# Mutational analysis of a nanobody designed against a DUF1934 protein

The target is the DUF1934 domain-containing protein of *Ligilactobacillus faecis*.

Target sequence: MVVKAQEVTITLKTIQTQANDVEEYDLETKGELFQKGETLYLRYEEELEGQTVKTTFKIKDEQLLLTRRERALSSSLDLRPGQLTTTRYQTQYGALYLEVNCLKYTFKRVDEKTGQLKATYELSNGQEILGKYKLRLQFKA

Starting nanobody (numbered sequentially along the chain): DVQLQESGGGLVQAGGSLRLSCAASGSISSLLMTGWWRQAPGKEREFVARIAVNGDITLADSVKGRFTISIDSAENTLALQMNRLKPEDTAVYYCFAFRWKIYWGQGTQVTVSS

All structures and binding changes described here are computed, not measured in the laboratory.

## 1. S27G, R50K and V53S

The binder with S27G, R50K and V53S is predicted to underperform the starting design by a wide margin. Originally, Ser27 in CDR1 grazes target Gln18 and Asp21, while in CDR2, Arg50 hydrogen-bonds to the backbone of target Tyr93 and Val53 rests on target Leu98. The variant cannot be placed reliably on the target. Shortening the hydrogen-bond donor or removing the nonpolar contact could each be costly, but their effects cannot be separated. The starting design remains the running best.

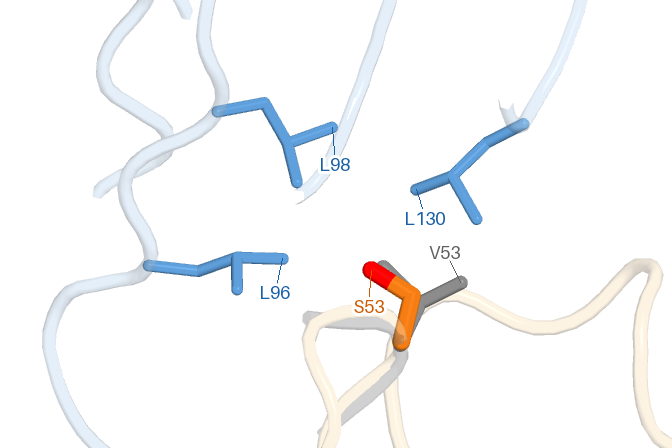
V53S near target Leu96, Leu98 and Leu130, with the variant laid onto the earlier pose (old side chain gray, new one orange, target residues blue). Here and below, any dashes link polar atoms that lie close in one sampled model; the discussion ignores those that don't recur across predictions.

## 2. S30L

Once S30L is made, the binder is expected to grip the target about as tightly as the running best does. Leucine turns a glancing CDR1 contact with target Gln18 into packing, but covering a polar side chain with a hydrocarbon presumably gains little. The mutation is not retained.

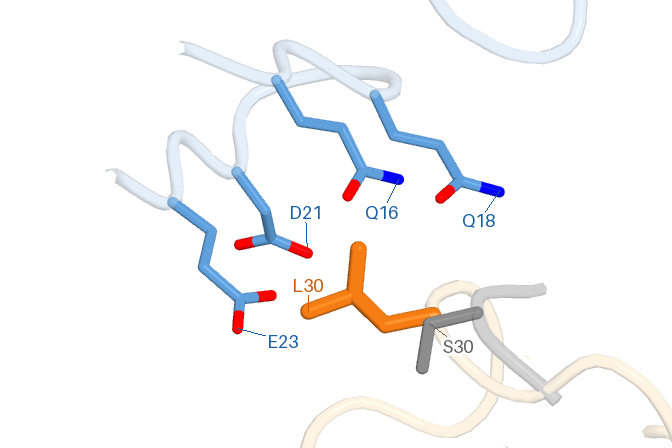
S30L with target Gln16, Gln18, Asp21 and Glu23.

## 3. S30L, M33I and I102D

If the binder undergoes S30L, M33I and I102D, its complex is predicted to form more readily. Leu30 now lies against target Gln16 and the nonpolar Leu130. Also in CDR1, Ile33 keeps methionine's contact with target Tyr93 but gives up Gly94 and Leu96, while Asp102 in CDR3 only skims target Gln92 and Tyr93. Binder Ala52 and Phe96 gain packing on target Leu96 and Tyr93, respectively, although binder Arg50 and Asn54 lose their hydrogen bonds to the target backbone.

Since S30L alone was neutral, the gain probably requires at least one of its companions. All three are carried forward.

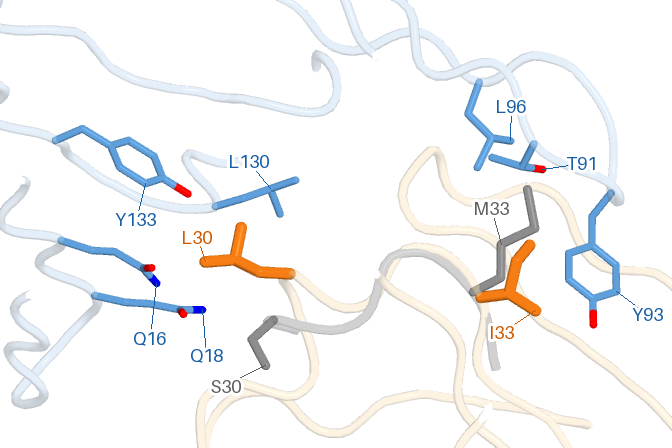
M33I and S30L with target Gln16, Gln18, Tyr93, Leu96 and Leu130.

## 4. L32F

With L32F, the modelled binding is far looser than that of the running best. Leucine and phenylalanine at this CDR1 position both press against target Leu73 and Tyr89, so the contacts do not explain the loss. The rigid ring may fit poorly in this pose, where it finds no new partner. Leu32 stays.

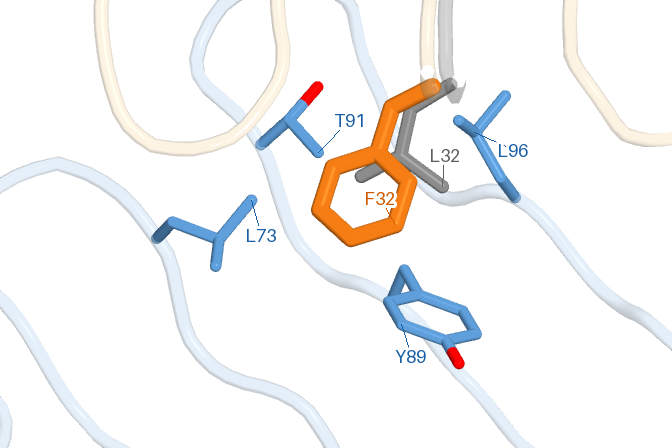
L32F with target Leu73, Tyr89, Thr91 and Leu96.

## 5. A52L and D102M

The binder with A52L and D102M is predicted to fall far short of the running best. Beforehand, Ala52 in CDR2 sits against target Leu96, and Asp102 lies at the fringe of target Gln92 and Tyr93. No dependable binding geometry emerges for the variant. A branched leucine might crowd the alanine's site, but the methionine could equally be responsible. Neither is kept.

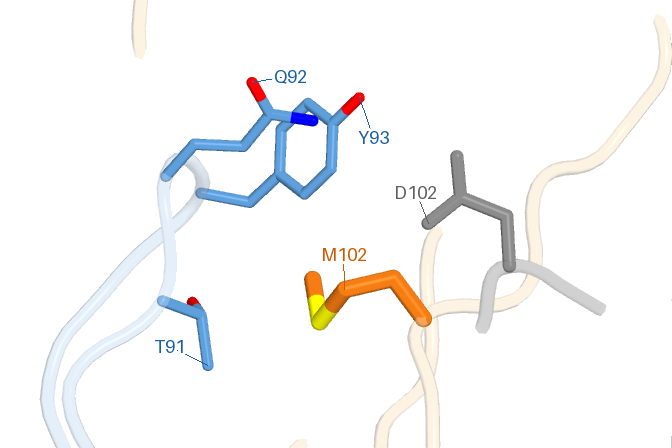
D102M near target Thr91, Gln92 and Tyr93.

## 6. L30R, A52T and R99K

Once L30R, A52T and R99K are made, the expected grip is about the same as that of the running best. Arg30 still reaches target Leu130 but leaves Gln16, and Thr52 preserves the contact with target Leu96. In CDR3, the salt bridge from Arg99 to target Glu49 disappears, and Lys99 merely brushes target Gln18.

The binder also shifts. Its Leu32 trades target Leu73 and Tyr89 for Leu96, and its Val53 leaves target Leu98. Framework Trp37 meets target Tyr93, whose backbone again bonds to binder Arg50. These gains and losses seem to cancel, and the running best is unchanged.

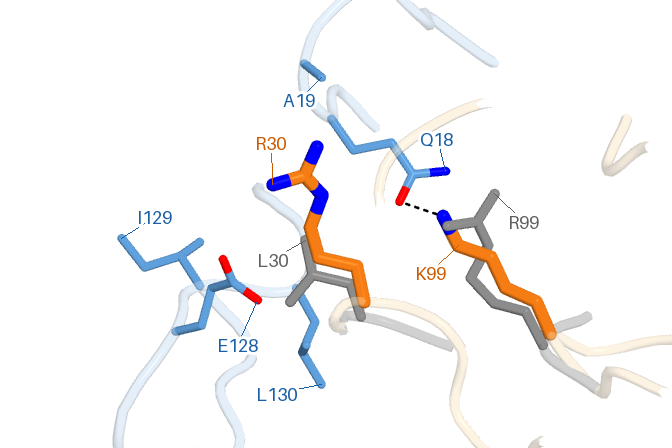
L30R and R99K near target Gln18, Glu128 and Leu130, with the old binder laid onto the new pose.

## 7. F98Y and R99K

If the binder undergoes F98Y and R99K, its complex is predicted to form less readily. Tyr98 in CDR3 retains phenylalanine's packing on target Thr91 and Tyr93 and exchanges Ala72 for Leu96. Lys99 hydrogen-bonds to target Gln18, replacing the salt bridge to Glu49. The pose moves much as in the preceding variant, with binder Leu30 also leaving target Gln16. That variant lost the salt bridge without a net penalty, so this loss alone is an insufficient explanation. Both mutations are dropped.

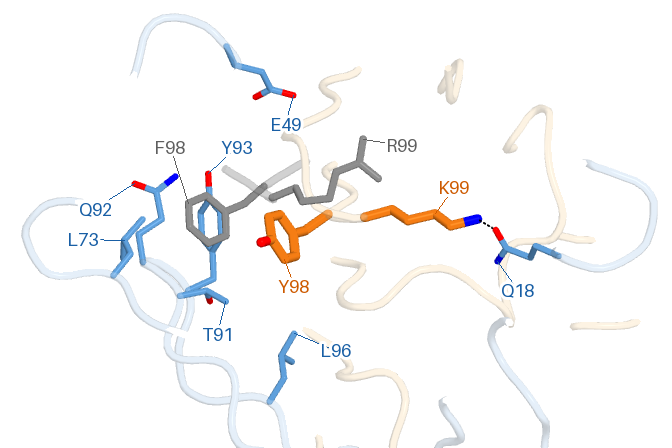
F98Y and R99K with target Gln18, Glu49, Thr91, Tyr93 and Leu96.

## 8. A52N

With A52N, the computed binding is tighter than that of the running best. Asparagine lies against target Leu96, as alanine did, but adds an amide able to pair with exposed backbone groups. The binder repositions: Arg50 recovers its bond to the target Tyr93 backbone, Leu30 moves from target Gln16 to Gln18, Leu32 moves from target Leu73 to Leu96, and Val53 leaves target Leu98. The amide may suit this arrangement, although a shift alone has not been enough in earlier variants. A52N joins the running best.

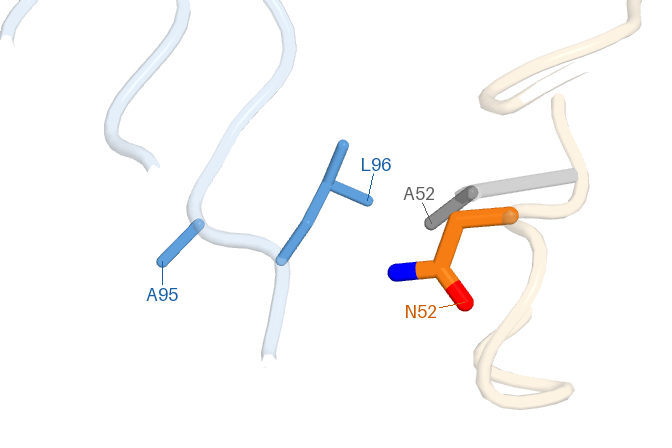
A52N with target Ala95 and Leu96.

## 9. L32F

The binder with L32F, now alongside Asn52, is predicted to outbind the running best. Leu32 touches target Tyr89 and Leu96, and phenylalanine extends this packing to Leu98 and Leu130. Binder Leu30 gains target Glu128, while binder Asn52 slips off target Leu96.

The same mutation was strongly unfavorable in variant 4, and the two backgrounds differ only at position 52. The likely explanation is that the altered pose points the ring at a cluster of target leucines, where its larger nonpolar surface can be buried. Phe32 is carried forward.

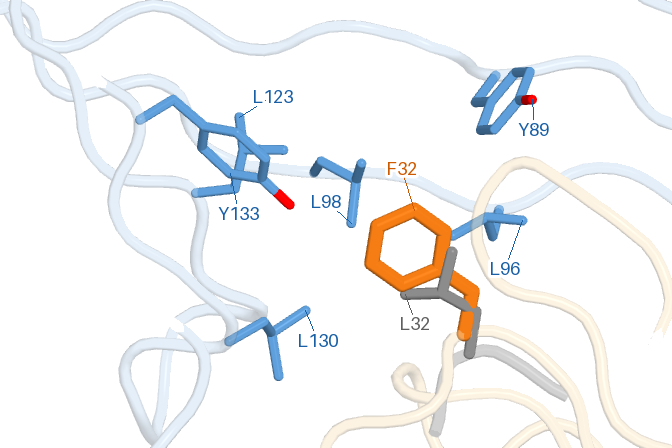
L32F with target Tyr89, Leu96, Leu98 and Leu130.

## 10. L30I

Once L30I is made, the binder is expected to hold the target about as firmly as before. Leu30 contacts target Ala19, Glu128 and Leu130, whereas isoleucine contacts Gln18 and Leu130. Binder Arg99 exchanges packing on target Gln18 for a hydrogen bond to the Leu130 backbone, and binder Phe32 loses target Leu98. Position 30 appears tolerant of either branching pattern, and Leu30 remains.

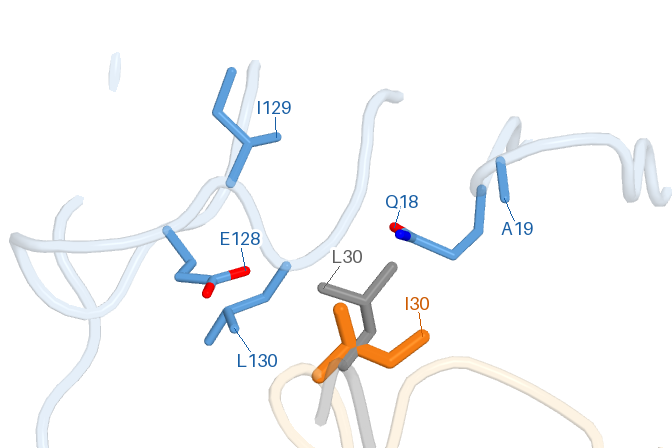
L30I with target Gln18, Ala19, Glu128 and Leu130.

## 11. G26H and V53Q

If the binder undergoes G26H and V53Q, its complex is predicted to form less readily. His26 in CDR1 reaches target Glu23, where glycine had no lasting partner. Gln53 keeps valine's backbone hydrogen bond to target Asn125 and its contact with Leu130, but no longer packs against Asn125.

The pose changes, giving binder Ser27 and Ser29 hydrogen bonds to target Asp21 and Gln18, respectively, while binder Leu30 loses target Ala19, Glu128 and Leu130. The added polar contacts apparently fail to repay the lost packing. Neither mutation is retained.

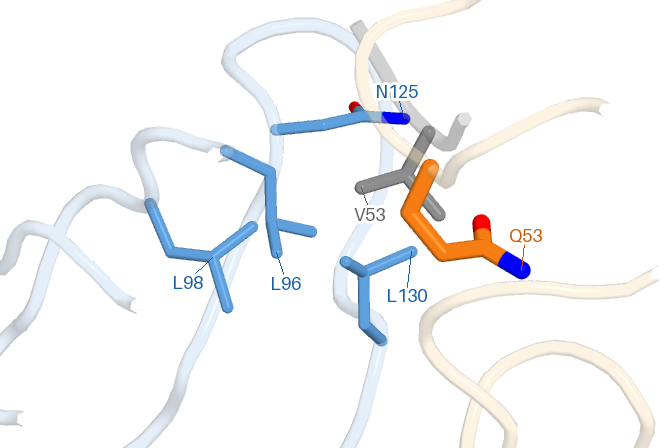
V53Q with target Leu96, Leu98, Asn125 and Leu130.

## 12. F96W

With F96W, the modelled binding is looser than that of the running best. Both rings, at the base of CDR3, lean on target Tyr93, and binder Leu30 loses target Glu128. These small differences do not clearly account for the result, though the larger indole may disturb its neighbors without gaining a partner. Phe96 stays.

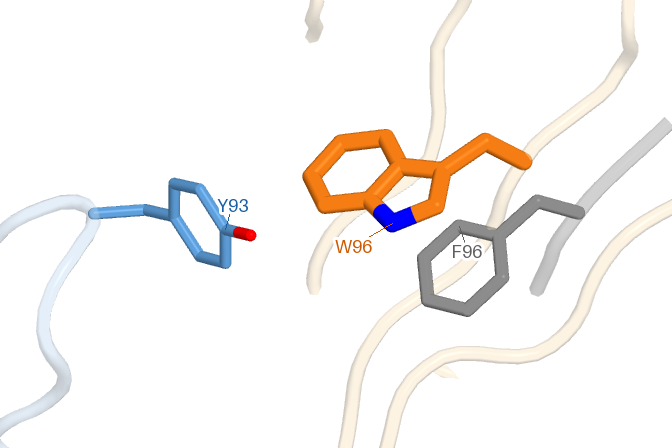
F96W with target Tyr93.

## 13. S29N and F98W

The binder with S29N and F98W is predicted to match the running best. Asn29 in CDR1 settles against target Glu128, which serine only grazed. Trp98 keeps target Thr91 and Tyr93 but loses Tyr89. Binder Arg99 gains hydrogen bonds to target Gln16, Tyr133 and the Leu130 backbone, while binder Leu30 loses target Ala19 and Glu128, and binder Phe32 loses target Tyr89. Polar gains seem to offset packing losses, and the variant is not adopted.

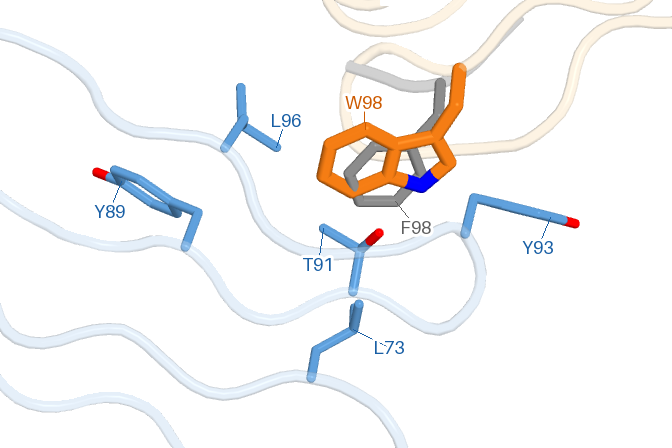
F98W with target Tyr89, Thr91, Tyr93 and Leu96.

## 14. F98Y and R99N

Once F98Y and R99N are made, the binder is expected to grip the target more tightly than the running best does. Tyr98 packs on target Thr91 and Tyr93, releasing Tyr89. Asn99 only skirts target Gln16 and Gln18, whereas arginine lay against Gln18. Binder Leu30 loses target Ala19 but gains a backbone hydrogen bond to Gln18. Binder Asn52 returns to target Leu96, and binder Phe32 leaves target Tyr89.

With no salt bridge left to preserve, shortening residue 99 may let CDR1 settle against Gln18. Variant 7 also contained F98Y, but with Lys99 and a different background, so neither mutation can take sole credit. Both are carried forward.

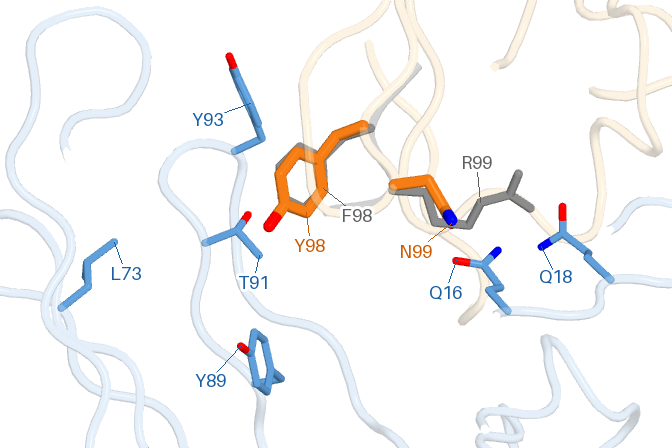
F98Y and R99N with target Gln16, Gln18, Tyr89, Thr91 and Tyr93.

## 15. I33E

If the binder undergoes I33E, its complex is predicted to form less readily. Ile33 spans target Tyr93 and Leu96, while glutamate keeps only Tyr93. A carboxylate is costly to remove from water, and this largely nonpolar patch probably offers little compensation. Ile33 is kept.

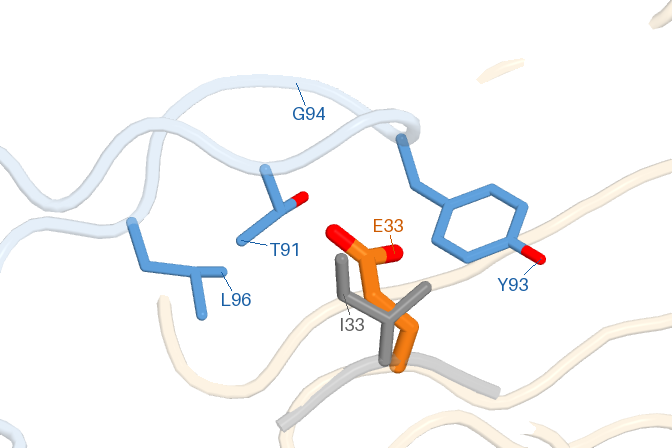
I33E with target Thr91, Tyr93, Gly94 and Leu96.

## 16. G26S and N54I

With G26S and N54I, the computed binding is far looser than that of the running best. Ser26 hydrogen-bonds to target Asp21, which glycine scarcely reached. In CDR2, Asn54 packs on target Tyr97 and hydrogen-bonds to its backbone, whereas isoleucine has no polar group to do so and only grazes Tyr97 and Asn125. Binder Ile33 also loses target Leu96, and binder Val53 loses its packing on target Asn125. Loss of the amide is a plausible cause, although G26S may contribute. Both are discarded.

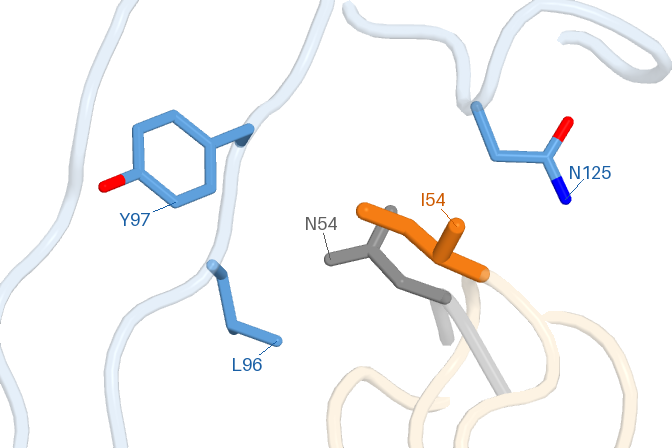
N54I with target Leu96, Tyr97 and Asn125.

## What the target favors

The best design overall is variant 14, which carries S30L, L32F, M33I, A52N, F98Y, R99N and I102D. It is predicted to bind far better than the starting nanobody, with a confidently modelled interface.

Final sequence: DVQLQESGGGLVQAGGSLRLSCAASGSISLLFITGWWRQAPGKEREFVARINVNGDITLADSVKGRFTISIDSAENTLALQMNRLKPEDTAVYYCFAYNWKDYWGQGTQVTVSS

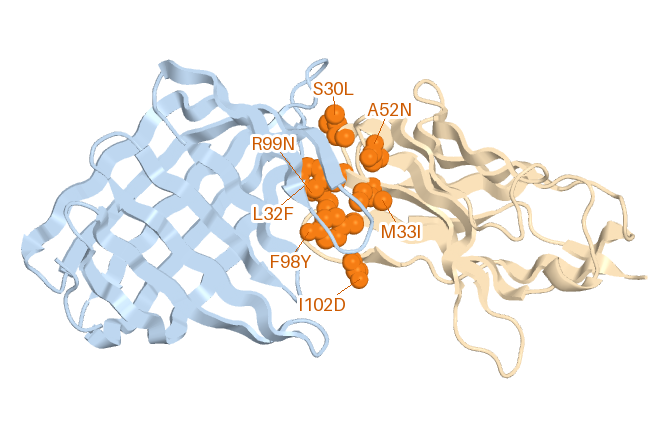
The whole final complex, with the target pale blue, the binder pale orange and side chains that differ from the start as orange spheres.

The predictions favor nonpolar coverage of target Leu96, Leu98 and Leu130. The binder supplies this through an aromatic ring at position 32, provided the pose suits it, and aliphatic side chains at 30, 33 and 53. Target Tyr93 is a second focus, surrounded by binder Ile33, Trp37, Arg50, Phe96, Tyr98 and Asp102. Binder Trp100, never mutated, packs on target Tyr89, Leu123 and Tyr133 and hydrogen-bonds to Tyr133.

The models also favor polar side chains that reach the target backbone: binder Arg50 bonds to target Tyr93, Asn52 to Ala95, and Asn54 to Tyr97. The backbones of binder Leu30 and Val53 add bonds to target Gln18 and Asn125, respectively. The original salt bridge from binder position 99 appears dispensable, and a small amide is accommodated there.

The predictions argue against glutamate at binder position 33 and tryptophan at 96. Less certainly, because these mutations came in combinations, they disfavor replacing Gly26, Arg50, Val53 or Asn54, and introducing Leu52 together with Met102. Binder Asp1 and Asp102 remain near the like charges of target Glu23 and Glu49, respectively, so further negative charge there warrants caution.